# Mutating a nanobody against a DUF1311 protein

The target is a DUF1311 domain-containing protein from Alphaproteobacteria, and the sequence used here may be just one domain of it. The site in question is mostly helical, with some loop residues, and mixes polar and hydrophobic side chains.

Target sequence: MIRKILAAALVAAPLSATSVLADADLGKEDSCKYQGQVMSAVQQARLDRVPQAQVEDTIRATSPDWPANFSNAIPQLTAHVYQMKRRDLKQYDLGEVFEAQCLENWEQIQTMKKNLADN

Starting binder, a 113-residue nanobody: QVQLQESGGGLVQPGGSLRLSCAASGTSISLSDIGWYRQAPGKERELVASIIFFINTLYAESVEGRFTISRDNVKNTLYLQMNSLKPEDTAMYYCRDYNSGSWGQGTQVTVSS

Predicted structure:
């Protein structure tokens, strides 16, 4: 029987600024790798016929190896993947596609944000 | 061969709304970086809105909050919902598939009192 632990949700360990900042931000390669893994998990959930509303909980329950904040993308990716044509789901490895587009789009997204801000 | 066909333009009063469509063939928009551009008379073509990296939407500052880009992966169609239209939104609107570099023929939007 699973109980909610209300008091244990208060991890009051003070985070020093050096602890948060000393772990340099993930590089593009690692960030895109993890994002690809998240997309791969979403694709697998659809292939396994997980109901769309249950996908995020199902994936989080596997205790995935990626940093926890990457799971925040699951709802948006799920909405996209669950609307895709079945042919595309069977033909493409979405994890590989997502990682490759992450690498390509990393610079493009920064360039587009800069261009929009300068306008 | 990628083909893009825009529709839904027209004449509208300021404050009005229009919904543009871009029907795509020869590519799957669910896997493509794709977006809307516009060209006003005497001006260069400019980016209005795009969807890249599957789900990331980007908007020109001049349209943010008024325009919404979306797509229907089943119909293979890109949309631009344009609300609170202003005379300065008057332009020819084009969709572009970034992967192929293809452009549509364009659809005219005219906002005039």
């Amino acid at each position: 029987m699973i109980r909610k632990i209300l008091a244990a949700a208060l991890v009051a360990a003070p985070l020093s600024a050096t602890s948060v900042l000393a772990d340099a931000d993930l590089g593009k390669e690692d960030s895109c790798k993890y994002q690809g893994q998240v997309m791969s998990a979403v694709q697998q959930a659809r292939l396994d016929r997980v109901p769309q509303a249950q996908v995020e909980d199902t994936i989080r329950a596997t205790s995935p190896d990626w940093p926890a904040n990457f799971s925040n993308a699951i709802p948006q990716l799920t909405a996209h993947v669950y609307q895709m044509k079945r042919r595309d789901l069977k033909q493409y490895d979405l994890g590989e596609v997502f990682e490759a587009q992450c690498l390509e789009n990393w610079e493009q997204i920064q360039t587009m944000k800069k261009n929009l801000a300068d306008n | 061969q990628v083909q893009l066909q825009e529709s839904g333009g027209g004449l509208v009063q300021p404050g009005g709304s229009l919904r543009l469509s871009c029907a795509a063939s020869g590519t799957s928009i669910s896997l493509s970086d794709i977006g809307w551009y516009r060209q006003a008379p005497g001006k260069e073509r400019e980016l209005v809105a795009s969807i890249i990296f599957f789900i990331n939407t980007l908007y020109a500052e001049s349209v943010e909050g008024r325009f919404t880009i979306s797509r229907d992966n089943v119909k293979n169609t890109l949309y631009l919902q344009m609300n609170s239209l202003k005379p300065e939104d008057t332009a020819m609107y084009y969709c572009r598939d970034y992967n192929s570099g293809s452009w549509g023929q364009g659809t005219q939007v005219t906002v005039s009192s």

Residues are numbered sequentially along each chain, not by an antibody scheme. Nothing was tested at the bench, so all structures and effects on binding are computed predictions. Each mutant was built on and compared with the baseline, the best design up to that point. Mutations are always in the binder, and the residues they contact belong to the target.

## S30Y

The starting nanobody could not be placed reliably on the target, so Ser30 in CDR1 had no known partners. With tyrosine there, the modelled interface deteriorated. The placement stayed uncertain, leaving no contacts to explain why.

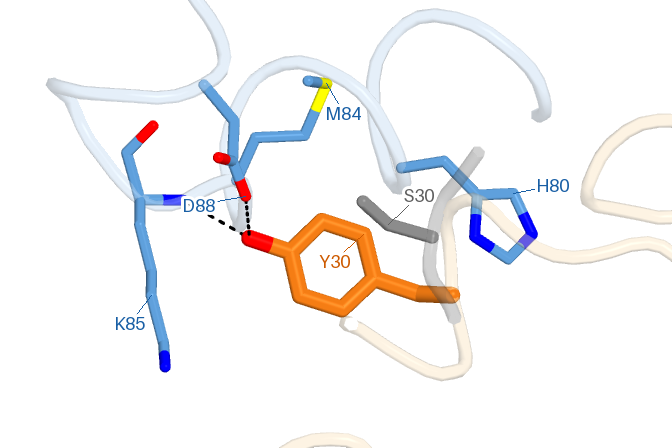
S30Y near target His80, Met84, Lys85 and Asp88, with the old side chain in gray, the new one in orange and target residues in blue. Throughout, dashed lines are the polar contacts of just the one model drawn; the discussion ignores those that don't recur across predictions.

## I55V

Ile55 in CDR2, also without known partners, lost a carbon to become valine. The modelled interface was essentially unchanged and still ill-defined, so the starting design remained the baseline.

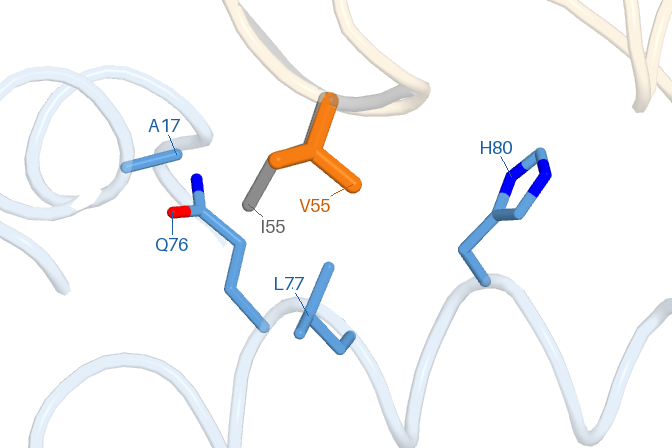
I55V near target Gln76, Leu77 and His80, with the old binder laid onto the new pose.

## Y59I

This mutant exchanged the ring of CDR2's Tyr59, whose contacts were likewise unknown, for isoleucine. It made little difference to the modelled interface, and no dependable binding mode emerged.

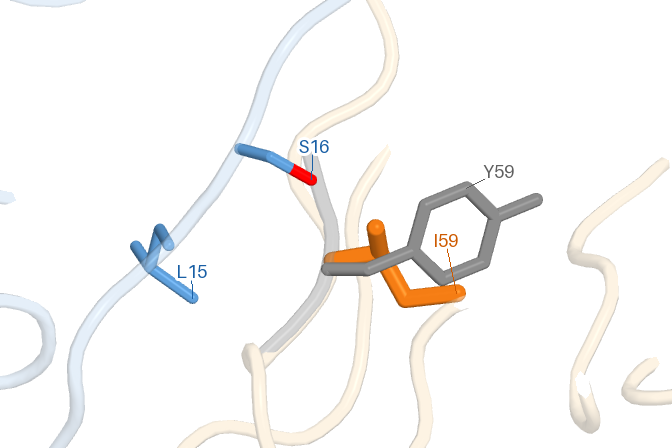
Y59I near target Leu15 and Ser16, with the old binder laid onto the new pose.

## F53Q

Phe53, another CDR2 residue with no assignable partners, became glutamine. The modelled interface improved dramatically, and this mutant became the baseline.

The nanobody now had a defined position. Gln53 hydrogen-bonded to target Gln35 and the backbone of Phe98, while lying against Phe98, Gln101, Cys102 and Ile109. Its amide probably anchored the loop by satisfying polar groups that a phenyl ring could not.

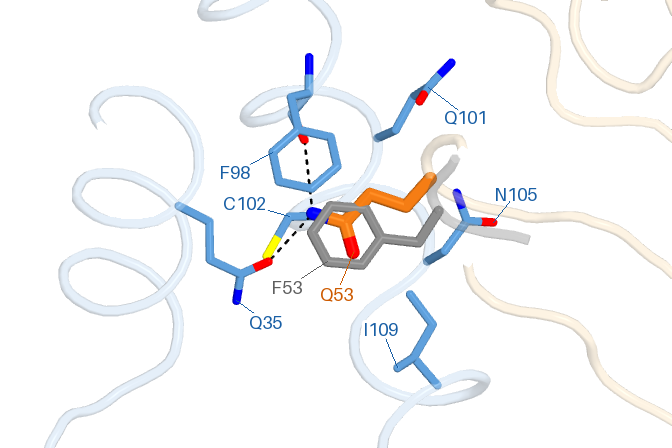
F53Q among target Gln35, Phe98, Gln101, Cys102 and Ile109.

## D33Q and F54Q

Asp33 in CDR1 touched target Gln101 and hydrogen-bonded to Asn105, but sat near the like charge of Glu104. Phe54 in CDR2 rested against Met39, His80, Leu94, Val97, Phe98 and Gln101. When both became glutamine, the modelled interface improved, and the pair was carried forward.

Gln33 kept the old contacts and added a hydrogen bond to Glu104, plausibly turning repulsion into attraction. Gln54 gave up much of the hydrophobic contact but stayed against His80 and Phe98, hydrogen-bonding to His80 and Gln101. Binder Ile55 also gained contact with His80 and Phe98. This mutant alone could not apportion the credit.

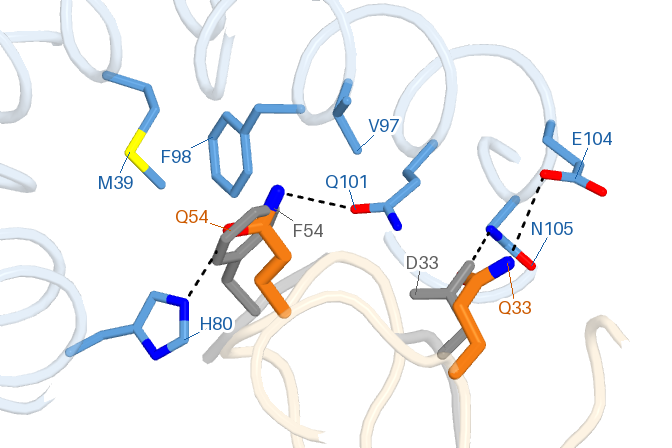
D33Q and F54Q with target His80, Phe98, Gln101, Glu104 and Asn105.

## T57G

Thr57 in CDR2 only grazed target Met112. Replacing it with glycine made the modelled interface deteriorate sharply.

Gly57 had no stable partner, and the damage spread: binder Gln53 lost its hydrogen bond to the target's Phe98 backbone, and binder Ile55 lost contact with that same residue. Glycine's flexibility may have loosened the loop that presented them.

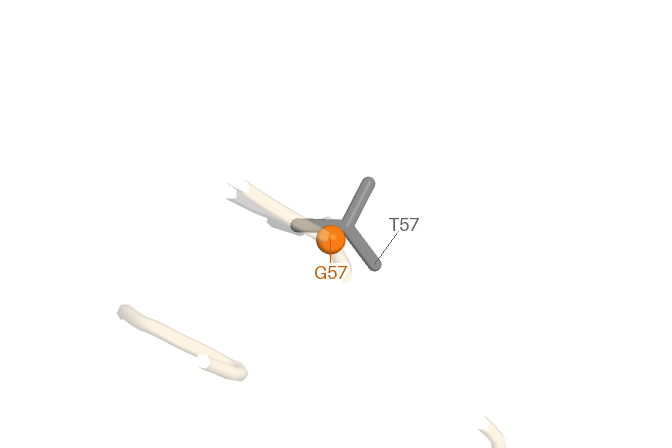
T57G, with the old binder laid onto the new pose and no target residue near enough to draw.

## I52L and Q54K

In CDR2, Ile52 lay against target Asn105 and Ile109, while Gln54 hydrogen-bonded to His80 and Gln101 and touched Phe98. They became leucine and lysine, respectively. The modelled interface deteriorated severely.

The nanobody could no longer be placed with confidence. Lysine may have brought a charge into a partly hydrophobic patch, or leucine's different branching may have disturbed the loop. Neither was tried alone.

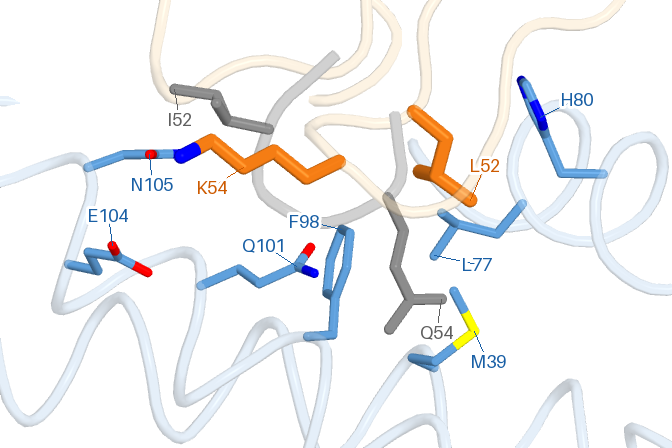
I52L and Q54K near target Met39, His80, Phe98, Gln101 and Asn105.

## N99D

Asn99 in CDR3 had no persistent contact with the target. With aspartate in its place, the modelled interface improved, and the baseline took on the mutation.

The contacts did not explain this. Asp99 sat near the like charge of target Glu104, which would normally be unfavorable, and binder Ile52 lost touch with Ile109.

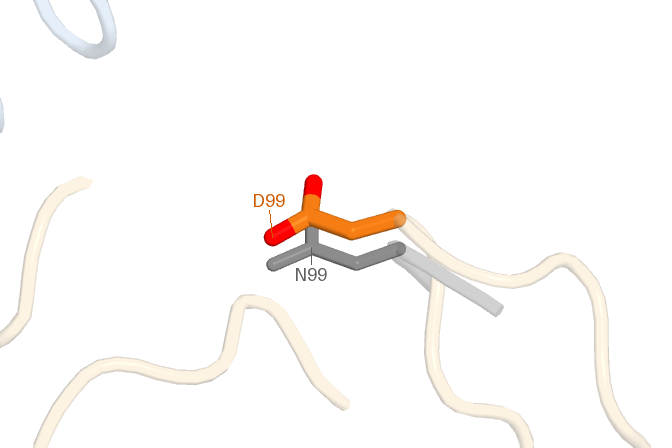
N99D, with no target residue near enough to draw.

## Q33N

Gln33, which touched target Gln101 and hydrogen-bonded to Glu104 and Asn105, was shortened to asparagine. The modelled interface deteriorated.

Asn33 merely brushed Gln101 and Asn105, and the hydrogen bonds vanished, although binder Ile52 regained Ile109. The amide was the same, so the likely problem was reach.

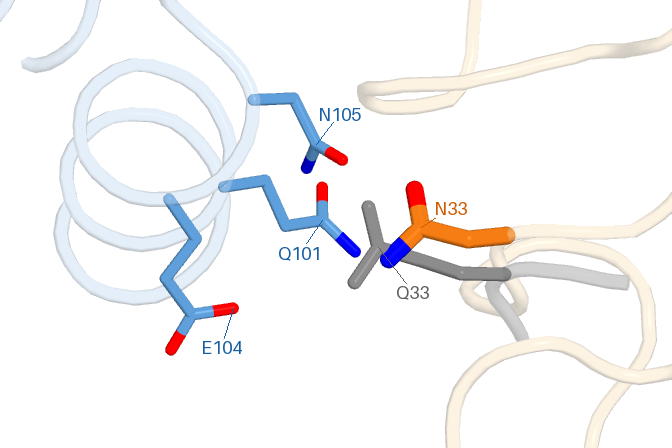
Q33N facing target Gln101, Glu104 and Asn105.

## L31F

Leu31 in CDR1 nestled against target Met84, Tyr92 and Leu94, with a backbone hydrogen bond to Gln101. Phenylalanine here caused the modelled interface to deteriorate.

Phe31 kept the hydrogen bond and the contacts with Met84 and Tyr92, but lost Leu94. The rigid ring was probably too bulky to settle into this hydrophobic corner.

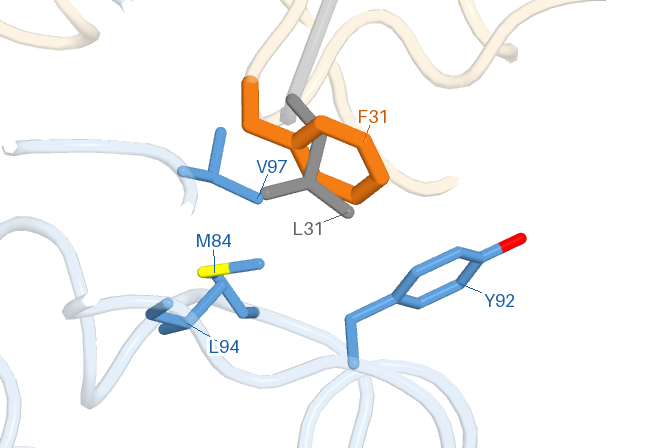
L31F beside target Met84, Tyr92, Leu94 and Val97.

## S30R

In the baseline, Ser30 touched target Met84 and hydrogen-bonded to Asp88 and, through its own backbone, to His80. On mutation to arginine, the modelled interface deteriorated.

Arg30 lay along His80, Gln83 and Met84 and hydrogen-bonded to Gln83, but serine's bonds were gone. Binder Leu31 also lost Leu94, and framework Arg71 lost its hydrogen bond to His80. Together with the tyrosine result, this suggested that position 30 suits a small residue.

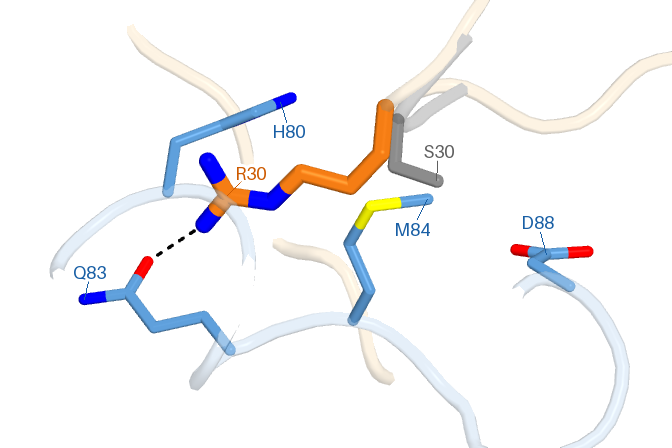
S30R with target His80, Gln83, Met84 and Asp88.

## Q54F

Gln54, with its hydrogen bonds to target His80 and Gln101, reverted to phenylalanine. The modelled interface held level, and the baseline kept glutamine.

The ring recovered its broad contact with Met39, His80, Leu94, Val97, Phe98 and Gln101, apparently offsetting the lost bonds. Binder Leu31 gained contact with Asp88 and binder Gln53 a backbone bond to Gln101, while binder Ile55 lost Phe98. The tie suggested that D33Q drove the earlier paired gain, although N99D had since been added.

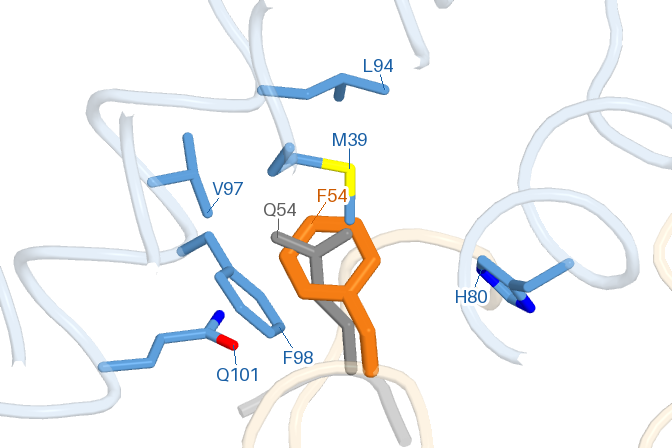
Q54F among target Met39, His80, Leu94, Val97, Phe98 and Gln101.

## Q33N and Q54I

Gln33 hydrogen-bonded to target Glu104 and Asn105, and Gln54 to His80 and Gln101. With asparagine and isoleucine replacing them, respectively, the modelled interface deteriorated.

Those bonds disappeared and the nanobody shifted. Asn33 made only glancing contacts, while Ile54 rested on Met39, His80 and Phe98. Binder Leu31 lost Met84, and binder Ile55 lost His80. Since Q33N was already unfavorable alone, isoleucine's own effect remained unclear.

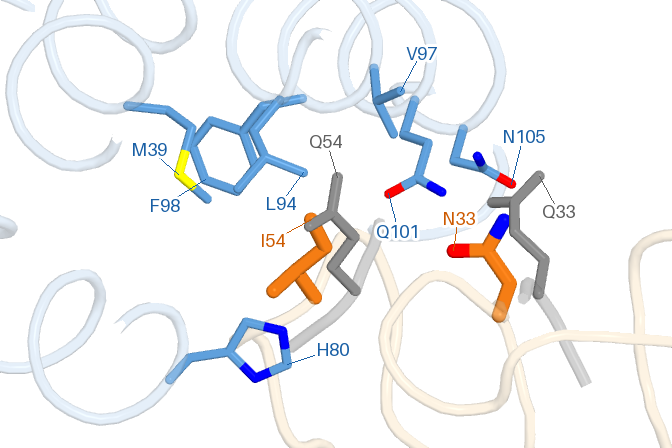
Q33N and Q54I near target Met39, His80, Phe98, Gln101 and Asn105.

## L31V

Leu31, in contact with target Met84, Tyr92 and Leu94, was trimmed to valine. The modelled interface improved, making this the new baseline.

Val31 kept only Tyr92 and the backbone bond to Gln101, but other binder residues gained. Ser28 met Tyr92, Ile52 regained Ile109, and framework Val74 formed a backbone hydrogen bond to Lys85. A smaller side chain may have let the surrounding surface seat better, consistent with phenylalanine's poorer showing.

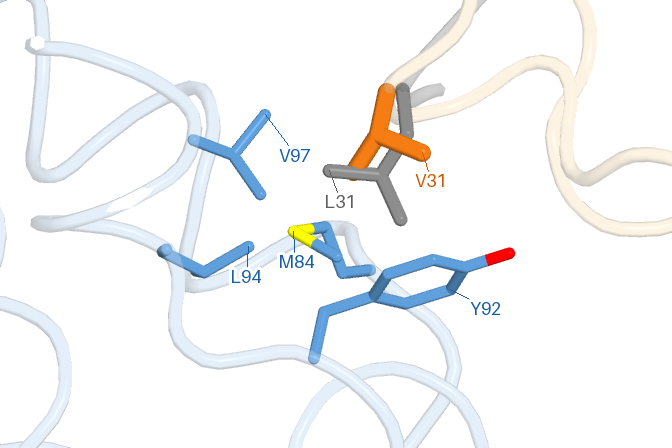
L31V beside target Met84, Tyr92, Leu94 and Val97.

## T57I

Thr57, at the fringe of target Met112, became the similarly branched but nonpolar isoleucine. The modelled interface hardly changed, so threonine stayed.

Ile57 only skimmed Ile5 and Met112, and binder Val74 lost its bond to Lys85. Threonine's hydroxyl appeared dispensable.

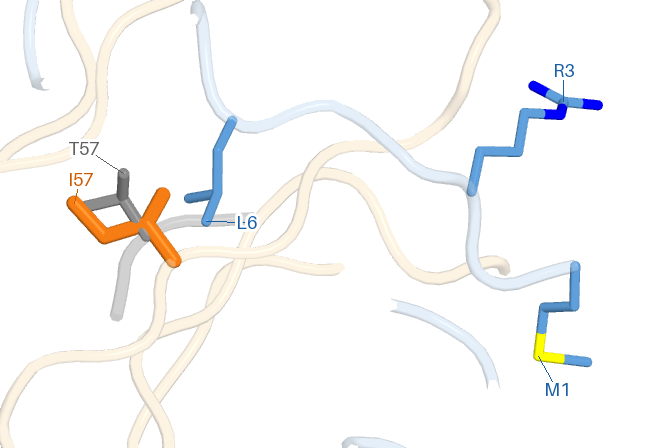
T57I near target Met1, Arg3 and Leu6.

## T57E

The same Thr57, lightly touching target Met112, was changed to glutamate. The modelled interface neither improved nor deteriorated appreciably, and the baseline stood.

Glu57 made the same faint contact. Tolerance of both hydrophobic and charged side chains supported the idea that glycine's problem lay in the backbone.

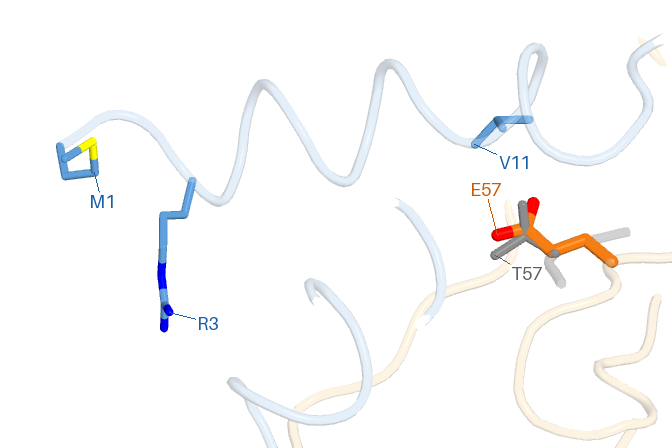
T57E near target Met1, Arg3 and Val11.

## I52V

Ile52, lying against target Asn105 and Ile109, was shortened to valine. This left the modelled interface about where it was, and isoleucine was retained.

Val52 reached the same partners, although binder Val74 lost its bond to Lys85. The extra carbon seemed to contribute little.

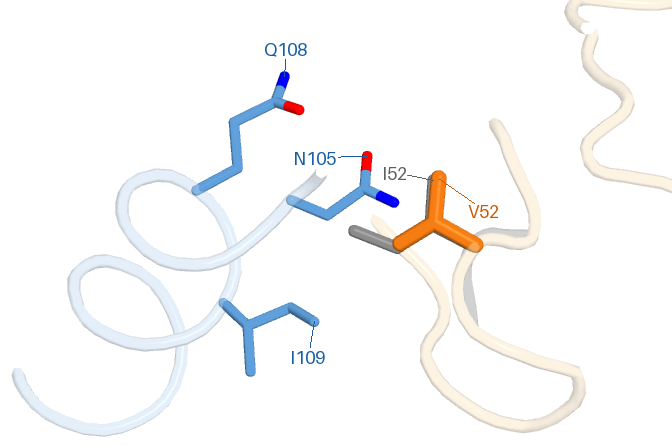
I52V against target Asn105, Gln108 and Ile109.

## L58I

Leu58 in CDR2 leaned on target Met112. Swapping it for its isomer, isoleucine, had no clear effect on the modelled interface, so the baseline was unchanged.

Ile58 touched Gln108 instead, and binder Val74's bond to Lys85 dropped out. One peripheral contact apparently served as well as the other.

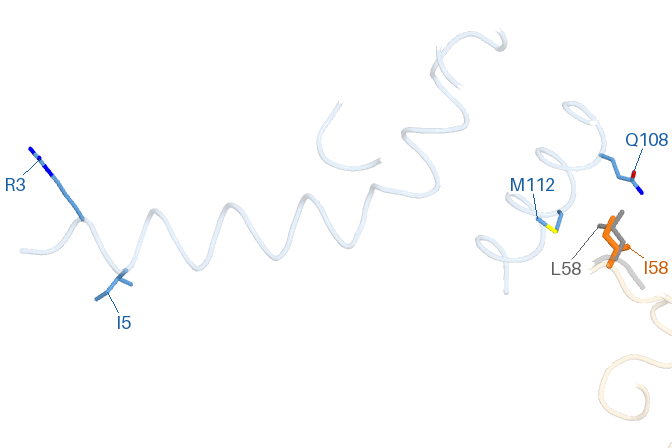
L58I near target Gln108 and Met112.

## I55F and Y59A

Ile55 fitted against target Gln76, Leu77, His80 and Phe98, whereas Tyr59 had no lasting partner. They became phenylalanine and alanine, respectively. The modelled interface deteriorated substantially.

Phe55 lost His80 while keeping the rest, Ala59 just brushed Arg3, and binder Ile52 lost Ile109. The ring may have crowded the site, or removing tyrosine may have weakened the loop's support. The two effects could not be separated.

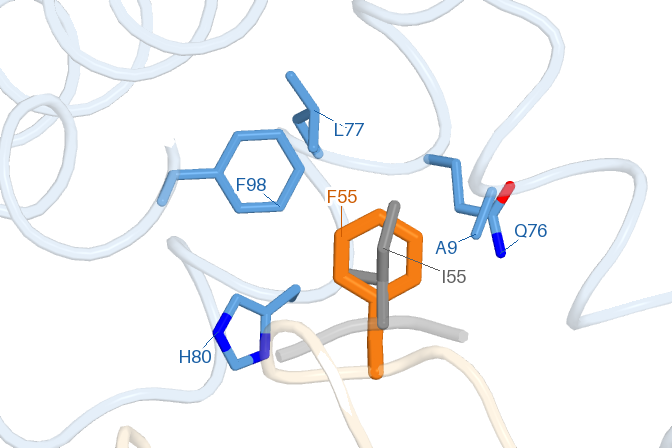
I55F near target Gln76, Leu77, His80 and Phe98.

## The final design

The best design carried L31V, D33Q, F53Q, F54Q and N99D. Its modelled interface was confidently defined and greatly improved over the start.

Final sequence: QVQLQESGGGLVQPGGSLRLSCAASGTSISVSQIGWYRQAPGKERELVASIIQQINTLYAESVEGRFTISRDNVKNTLYLQMNSLKPEDTAMYYCRDYDSGSWGQGTQVTVSS

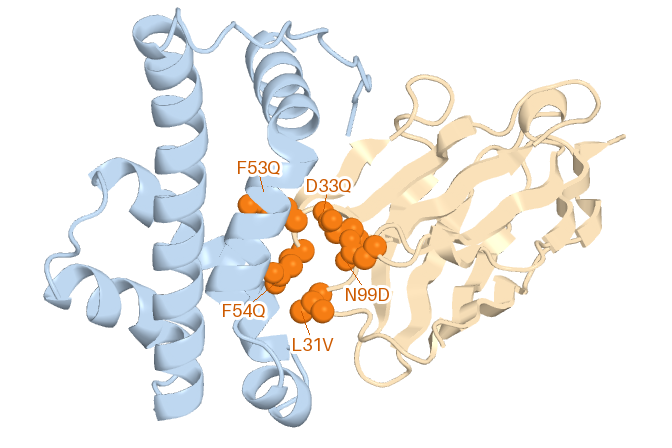
The final complex, with the target in pale blue, the binder in pale orange and mutated side chains as orange spheres.

## What this target wants

The predictions favored an interface carried by CDR1 and CDR2. Glutamine at binder position 53 mattered most, bonding to target Gln35 and the Phe98 backbone. Position 33 needed a neutral amide long enough to reach target Glu104 and Asn105, and position 54 accepted either glutamine or phenylalanine.

Compact side chains suited the neighboring binder positions: serine at 30, valine at 31, and isoleucine or valine at 52. Ile55 covered the target patch around Leu77 and Phe98, while framework Arg71, Asn73 and Val74 added hydrogen bonds to target His80, Gln83 and Lys85. Aspartate was preferred at binder position 99, for unclear reasons.

The predictions argued against large residues at binder positions 30 and 31, asparagine at 33 and glycine at 57. They also disfavored I52L with Q54K and I55F with Y59A, though only as pairs.